How does a small protein grip a site that offers both the bare edge of a strand, with backbone groups in need of partners, and the greasy face of a helix? That was the problem posed by an IS5 family transposase from Hymenobacter.

Here was the target: MGAALRHRPDARLSLGDARFDHPAGSSTFGGPKKSDPQTECLGRSQGGVSTKIHACVEAQGHAVRLIATMGQAGDTPQTLPLLAGLQPGKVLADTAYDSDENRAYCAEQGMEAVIPNRPNRVEPFALDQQTYRQRKKIEHFFGRLKQYRRLATRYEKTIVSFLGFWYIGAAMDWIT

And here was the starting minibinder: MRKWRIDIERSEIPALNMWQLDVTLYSTDDGGEELESRTFDFLTEAPVTDADAEEFRVALQAAVDEYEAAQ

Computed backbone of the complex, before any changes:
């Protein structure tokens, strides 16, 4: 309901994800030792604690939806959750998002998949190259968030505080 | 001078086994009249309570207030 109430005639959404490692010692984070790894959305390796942030951004490159997953368990592209309740005309994503399931979903919802073919695809789809160049918006979004993330990483103590960092970054991106 | 206000609505999405925070950012002019609003949401497999959502809202509002004060 909330996503459907947007009613924005957004021509396109760009999907992507980025892994964020915690180079500050994991002993300074309270999350890995204090709670269930599932509920913390953190990777199982304490020396390499990481979270994957999946996002879709609108045509100007600002966040529409963020999803935080555990690093290893959540490494799979989150295409359907990212698009649930949204109705863009076009969905832009890199090759990692090319699957029969994703393309079928886009077709069923009346959305055009602007996604490059995986190398092993038997019957390749045409790619709108001009539109695909706009996918850089998602890369620029993560680039901006990574800069903010680096400044804040040394003080986060729980996954709840860590998730707060990402939506604060996305919100600040919208207002600046 | 533009001021940004933050509202967050928490909900559960059982079909995805996820929780959702709907974040609304809205701005007002010096007279308190709403100029614009923007929304995005945040989904997580980690359980998020109403208290967690309020903690997020407060932290976000403080960050926005600090940014605005530095302008």
């Amino acid at each position: 309901m909330g996503a459907a109430l947007r009613h924005r005639p957004d021509a396109r959404l760009s999907l992507g994800d980025a892994r964020f490692d915690h180079p500050a010692g994991s002993s300074t984070f309270g999350g890995p030792k204090k709670s269930d790894p599932q509920t913390e959305c953190l990777g199982r390796s304490q020396g390499g604690v990481s979270t994957k942030i999946h996002a879709c951004v609108e045509a100007q490159g600002h966040a529409v939806r963020l999803i935080a997953t555990m690093g290893q368990a959540g490494d799979t592209p989150q295409t359907l959750p990212l698009l649930a309740g949204l109705q863009p005309g076009k969905v832009l994503a890199d090759t990692a998002y090319d699957s029969d399931e994703n393309r079928a979903y886009c077709a069923e919802q009346g959305m055009e998949a602007v996604i490059p073919n995986r190398p092993n695809r038997v019957e390749p789809f045409a790619l709108d190259q001009q539109t695909y160049r706009q996918r850089k918006k998602i890369e620029h979004f993560f680039g901006r968030l990574k800069q903010y993330r680096r400044l804040a990483t040394r003080y986060e103590k729980t996954i709840v505080s860590f998730l707060g960092f990402w939506y604060i970054g996305a919100a600040m991106d919208w207002i600046t | 001078m533009r001021k940004w206000r933050i509202d967050i609505e928490r909900s559960e999405i059982p079909a995805l086994n996820m929780w959702q925070l709907d974040v609304t950012l809205y701005s007002t002019d010096d007279g308190g009249e709403e100029l614009e609003s923007r929304t995005f949401d945040f989904l997580t497999e980690a359980p998020v309570t109403d208290a967690d959502a309020e903690e997020f809202r407060v932290a976000l509002q403080a960050a926005v207030d600090e940014y605005e004060a530095a302008q």

Every structure and outcome here came from computation, not measurement. The binder laid its third strand along the target's strand, while its sheet and helix covered the target's helix. Each swap was made in the binder, on the best sequence so far, which I'll call the working design.

## Design 1

We began with T to P at position 44, where the third strand grazed target C41, A68 and L163. The predicted effect on binding was strongly negative. Binder L43 lost its backbone hydrogen bond to target A68, probably because proline distorted the strand.

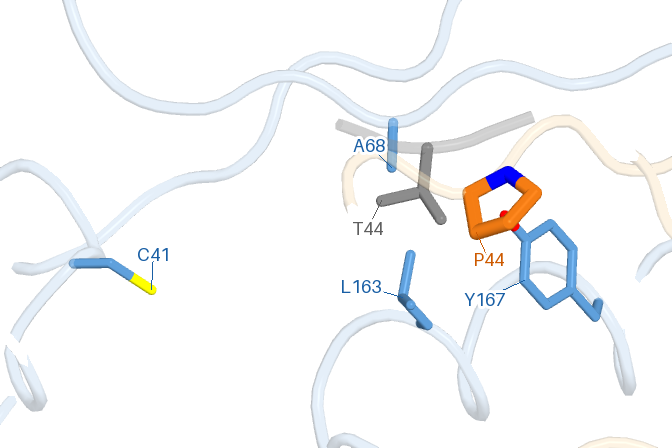
T to P at position 44, old side chain gray and new orange, with target C41, A68, L163 and Y167 in blue. Here and below, any dashes link polar atoms that lie close in one sampled model; the text follows the consensus of the predictions, so the two can differ.

## Design 2

Next came L to Y at position 25 and F to M at 42. These sheet residues had touched target A171 and W174, and L66, A68, L163, W166 and Y167, respectively. Under these swaps, predicted affinity moved downward. The binder shifted, Y25 traded target W174 for I175, and M42 lost target A68 and W166. Either loss could have mattered.

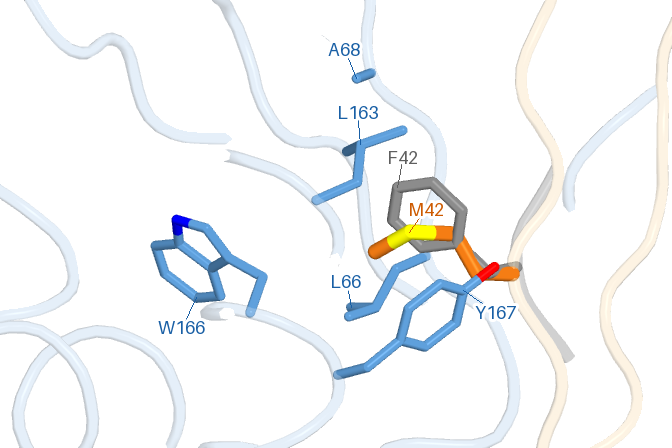
F to M at position 42, with target L66, L163, W166 and Y167.

## Design 3

This design combined M to R at position 18, F to R at 40 and L to S at 43. Binder M18 and L43 had covered target I67, while F40 sat among target V64, A170, A171 and W174. If you made these swaps, modelled binding went down sharply. The binder moved, R40 lost target A170 and A171, and strand pairing frayed. Polar side chains probably suited these greasy surfaces poorly.

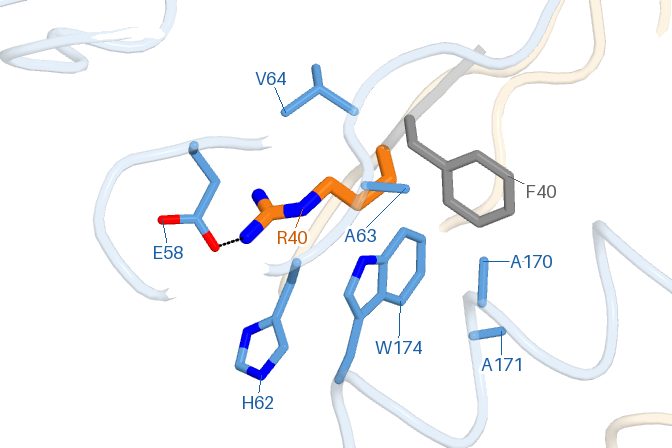
F to R at position 40, with target V64, A170, A171 and W174.

## Design 4

F to H at position 40 and F to L at 42 changed two rings bridging the target's strand and helix. The computed outcome was a less stable complex. H40 lost target A170 and W174, and L42 lost target A68 and W166, suggesting that smaller residues underfilled the space.

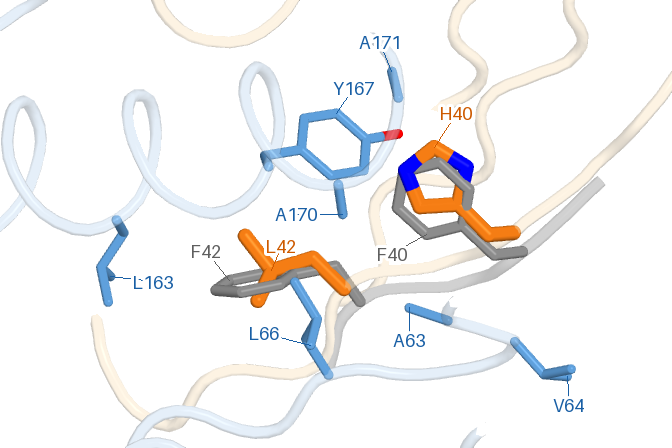
F to H at position 40 and F to L at 42, with target V64, L66 and Y167.

## Design 5

On the second strand, L to Y at position 21 replaced a leucine resting on target Y167. The prediction: a worse binder. Tyrosine kept that contact, while binder L16 left target P81. The local contacts offered no clear explanation.

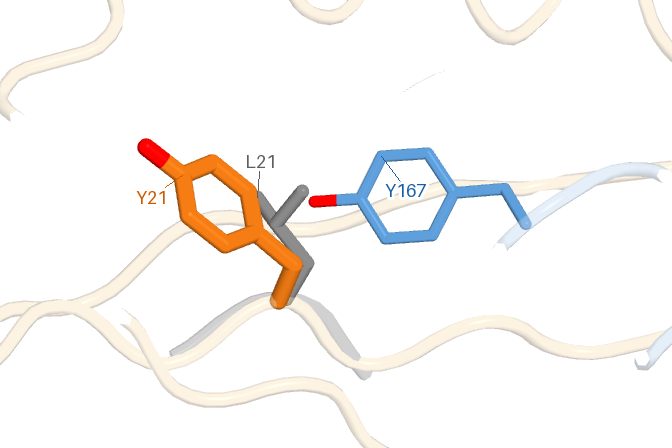
L to Y at position 21, with target Y167.

## Design 6

Then came E to N at position 45, in a loop brushing target A68, and F to Q at 56, on the helix against target V160 and Y167. Their predicted effect on binding was positive, and both entered the working design. N45 hydrogen-bonded to the backbone of target A68 and M70, while Q56 stayed on target Y167. Longer strand pairing plausibly helped, though neither swap was tested alone.

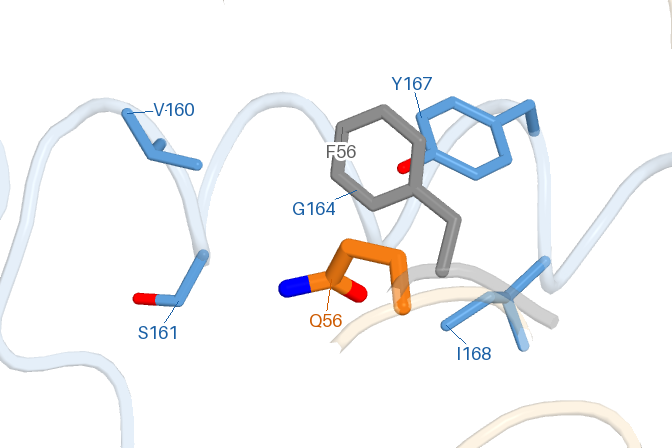
F to Q at position 56, with target V160, G164 and Y167.

## Design 7

D to M at position 52 removed a charge on the helix beside target V160. Under this swap, computed affinity hardly moved, and the working design stood. M52 reached target Q38 instead, and binder N45 lost a backbone bond, perhaps offsetting any gain.

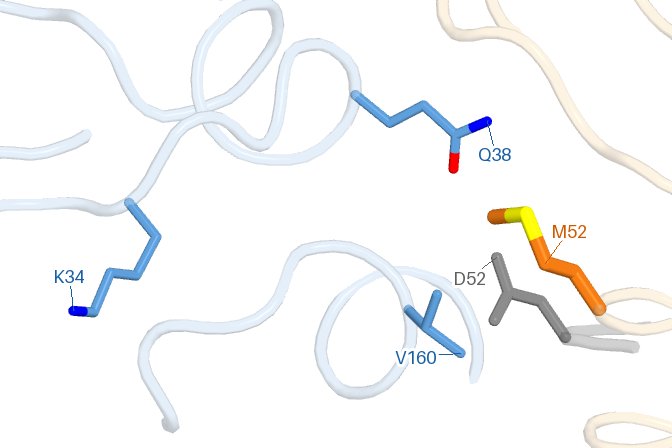
D to M at position 52, with target K34, Q38 and V160.

## Design 8

E to R at position 36 changed a third-strand residue with no lasting target contact. If you made this swap, predicted binding went up, so it was kept. Arginine lay against target W174 and hydrogen-bonded to the backbone there and at I175. Its positive charge probably suited the exposed carbonyls at the helix's end.

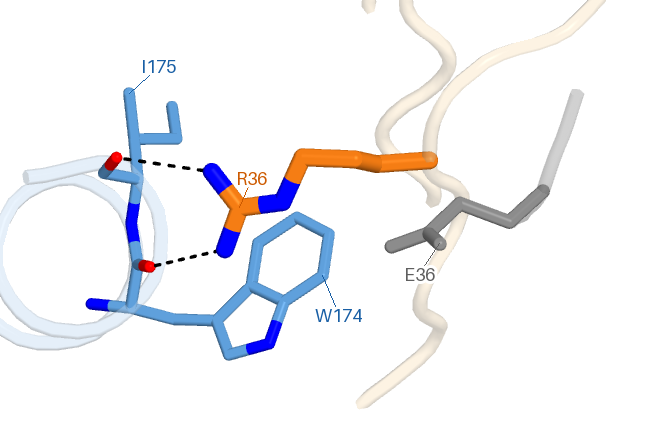
E to R at position 36, with target W174 and I175.

## Design 9

D to T at position 41 came with Q to M at 56. D41 had formed a salt bridge with target R65, and Q56 now hydrogen-bonded to target V160 and Y167. The modelled outcome was a destabilized complex. Strand pairing survived, but those side-chain interactions vanished, which likely explained the cost.

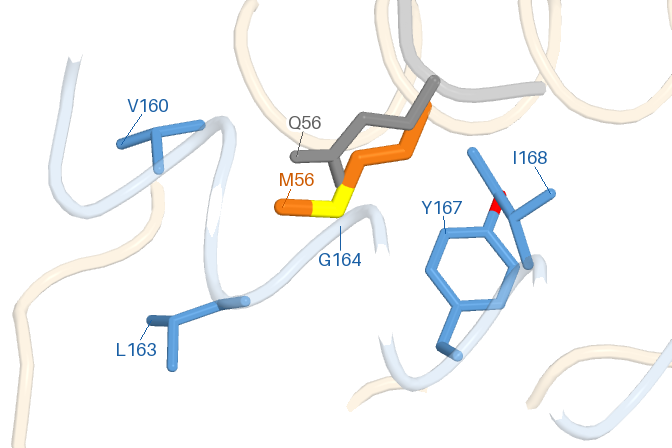
Q to M at position 56, with target V160, G164 and Y167.

## Design 10

Here we had S to V at position 37, N to D at 45 and Q to F at 56. The old residues had, respectively, grazed target W174, bonded to A68 and M70, and bonded to V160 and Y167. The prediction: a much worse binder. V37 made no lasting contact, D45 kept its bonds, and F56 only packed. Added charge or lost hydrogen bonds may have hurt.

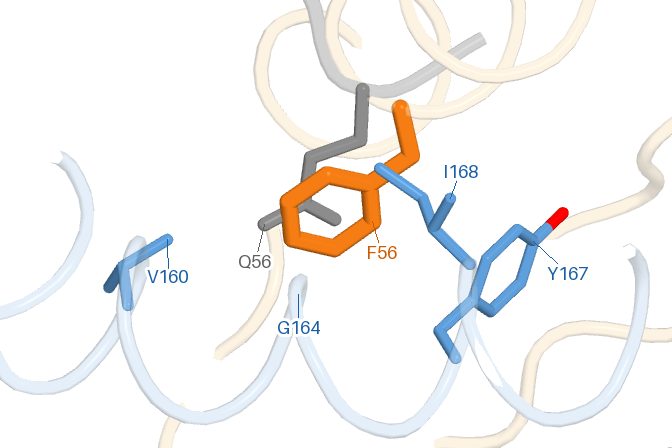
Q to F at position 56, with target V160, G164 and Y167.

## Design 11

Next were V to S at position 23, against target Y167; A to I at 46, skimming target M70 and L163; and D to F at 52, against target V160. The computed effect on binding was positive, and all three joined the working design. S23 hydrogen-bonded to target Y167, I46 packed against target M70 and L163, and F52 covered target V160, L163 and G164. Fuller burial and the new bond may both have contributed.

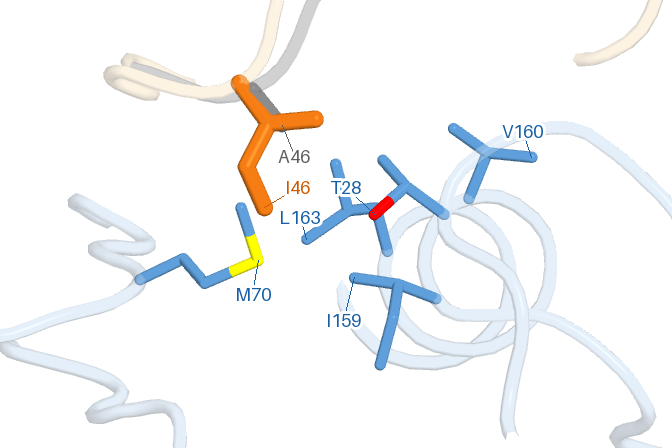
A to I at position 46, with target M70, I159 and L163.

## Design 12

This design made Y to F at position 26, R to N at 36 and A to L at 63. Y26 had lacked a steady partner, R36 had held the target helix's end, and binder A63 had touched target M172. Under these swaps, predicted affinity moved downward. Neither F26 nor N36 engaged the target, and L63 merely brushed it. Losing arginine's bonds was one plausible cause.

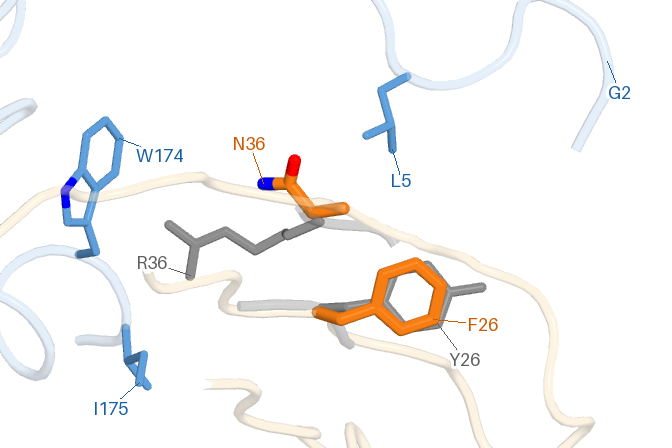
R to N at position 36 and Y to F at 26, with target G2, L5, W174 and I175.

## Design 13

Across the sheet came W to Y at position 4, on target W174 and I175; I to L at 8, on target Y167; and R to Q at 38, on target A63, V64 and W174. If you made these swaps, computed binding went down. L8 kept its contact, but Y4 lost target W174, and binder Q38 retained only that tryptophan. Binder R36 also lost its hydrogen bonds, suggesting that this corner had loosened.

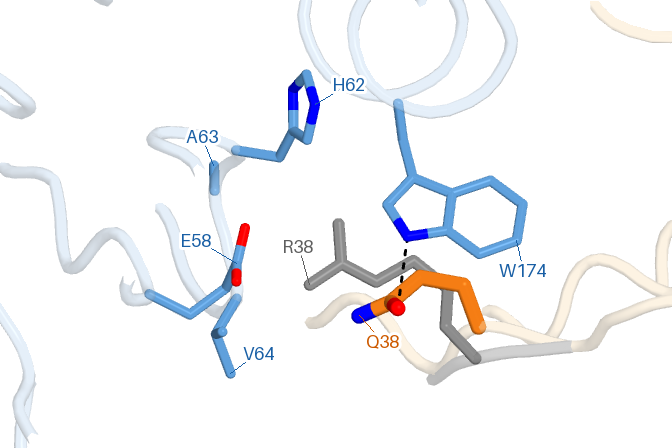
R to Q at position 38, with target A63, V64 and W174.

## Design 14

L to F at position 21, F to I at 40 and Y to A at 67 followed. L21 had touched target Y167, F40 had bridged the target's strand and helix, and Y67 had met target T176. The predicted outcome was a greatly destabilized complex. F21 kept its partner, but I40 stopped packing against the strand and A67 lost target T176. Lost packing probably mattered.

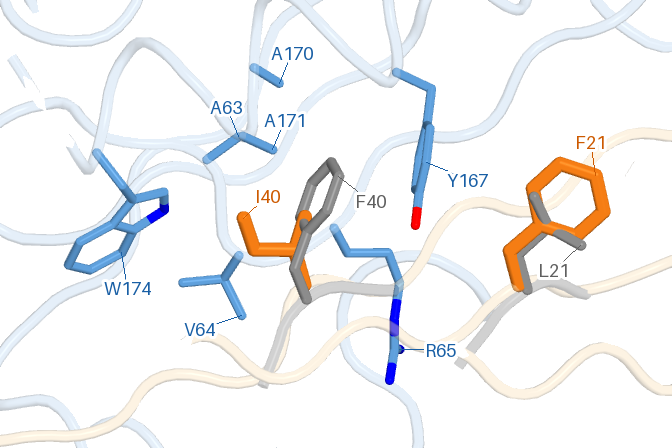
F to I at position 40 and L to F at 21, with target V64, Y167, A171 and W174.

## Design 15

Then came R to F at position 38, bonded to target A63; L to A at 43, on target R65 and I67; and L to F at 60, on the target helix. The prediction: a worse binder. F38 lost the bond, A43 kept only backbone pairing, and F60 traded target Y167 and I168 for I175. Any of these might have been responsible.

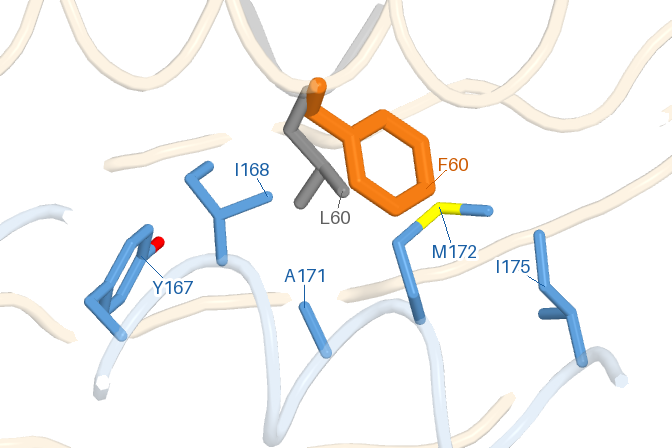
L to F at position 60, with target Y167, I168, A171 and I175.

## Design 16

Y to H at position 67 changed the helix residue touching target T176. The predicted effect on binding was roughly neutral, and tyrosine stayed. Histidine made the same contact, so either ring apparently served.

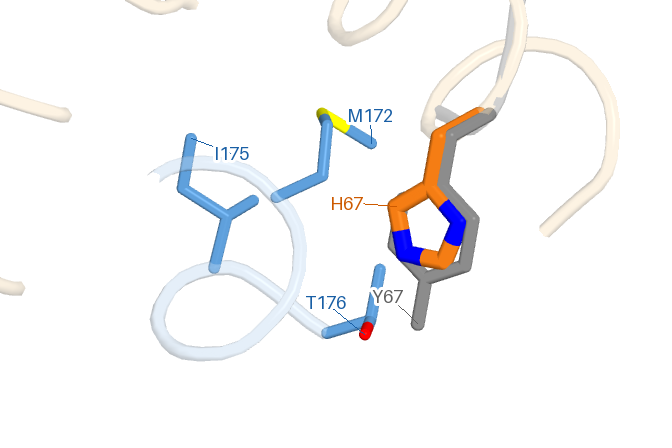
Y to H at position 67, with target M172, I175 and T176.

## Design 17

R to E at position 36, bonded to target W174 and I175, accompanied F to L at 42, among target L66, A68, L163 and Y167. Under this pair, modelled affinity moved downward. E36 disengaged and L42 lost target A68, both plausible costs given the earlier designs.

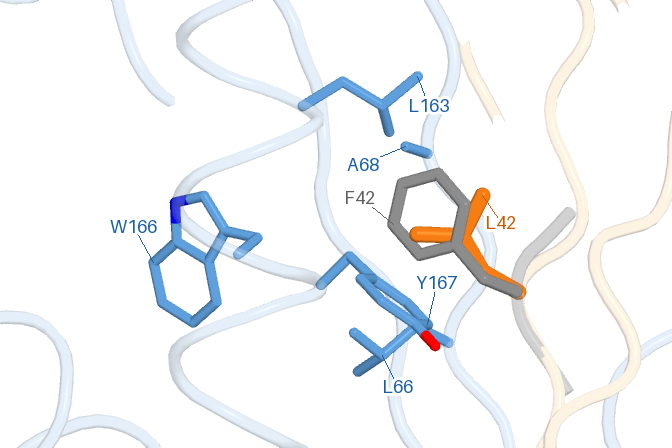
F to L at position 42, with target L66, A68, L163 and Y167.

## Design 18

R to E at position 5 reversed a first-strand charge with no settled target partner. If you made this swap, predicted binding essentially stayed put, and it was not kept. Glutamate found no partner either, presumably why charge mattered little.

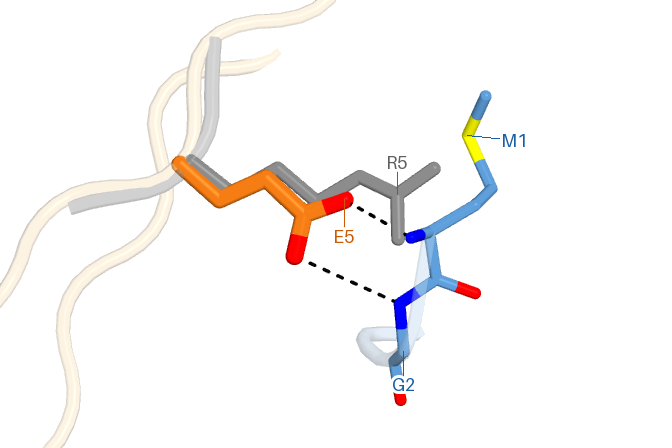
R to E at position 5, with target M1 and G2.

## What the site wanted

The best design carried the swaps from designs 6, 8 and 11. It was predicted to bind far better than the start, with a confidently modelled interface.

Its sequence was: MRKWRIDIERSEIPALNMWQLDSTLYSTDDGGEELRSRTFDFLTNIPVTDAFAEEQRVALQAAVDEYEAAQ

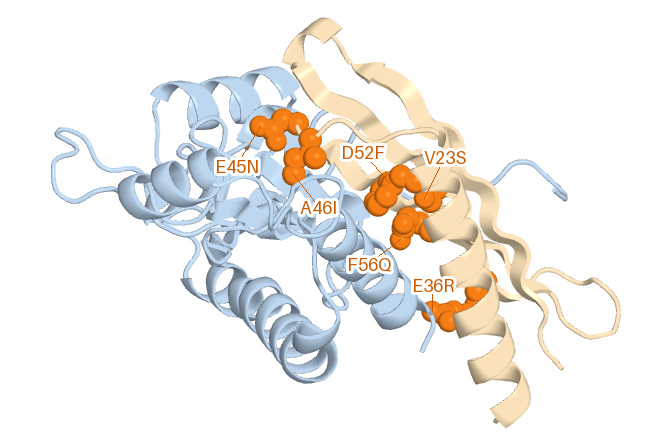
The final complex, target pale blue and binder pale orange, with side chains that differ from the start as orange spheres.

The predictions favored a binder strand paired with target V64, L66 and A68 through D41, L43 and N45, with D41 also meeting the charge of target R65. For the greasy surfaces, they favored phenylalanines at binder positions 40 and 42 and leucines at 21, 43 and 60. Bulky I46 and F52 near target L163, and polar S23 and Q56 beside target Y167, completed the fit, though most of this evidence came from combined swaps. The clearest single gain was arginine at 36, at the end of the target helix.

They disfavored proline at 44, tyrosine at 21, and combinations that replaced the central phenylalanines or the arginines at 36 and 38. This site seemed to want its strand edge paired, its greasy face covered and its helix end met by a positive charge.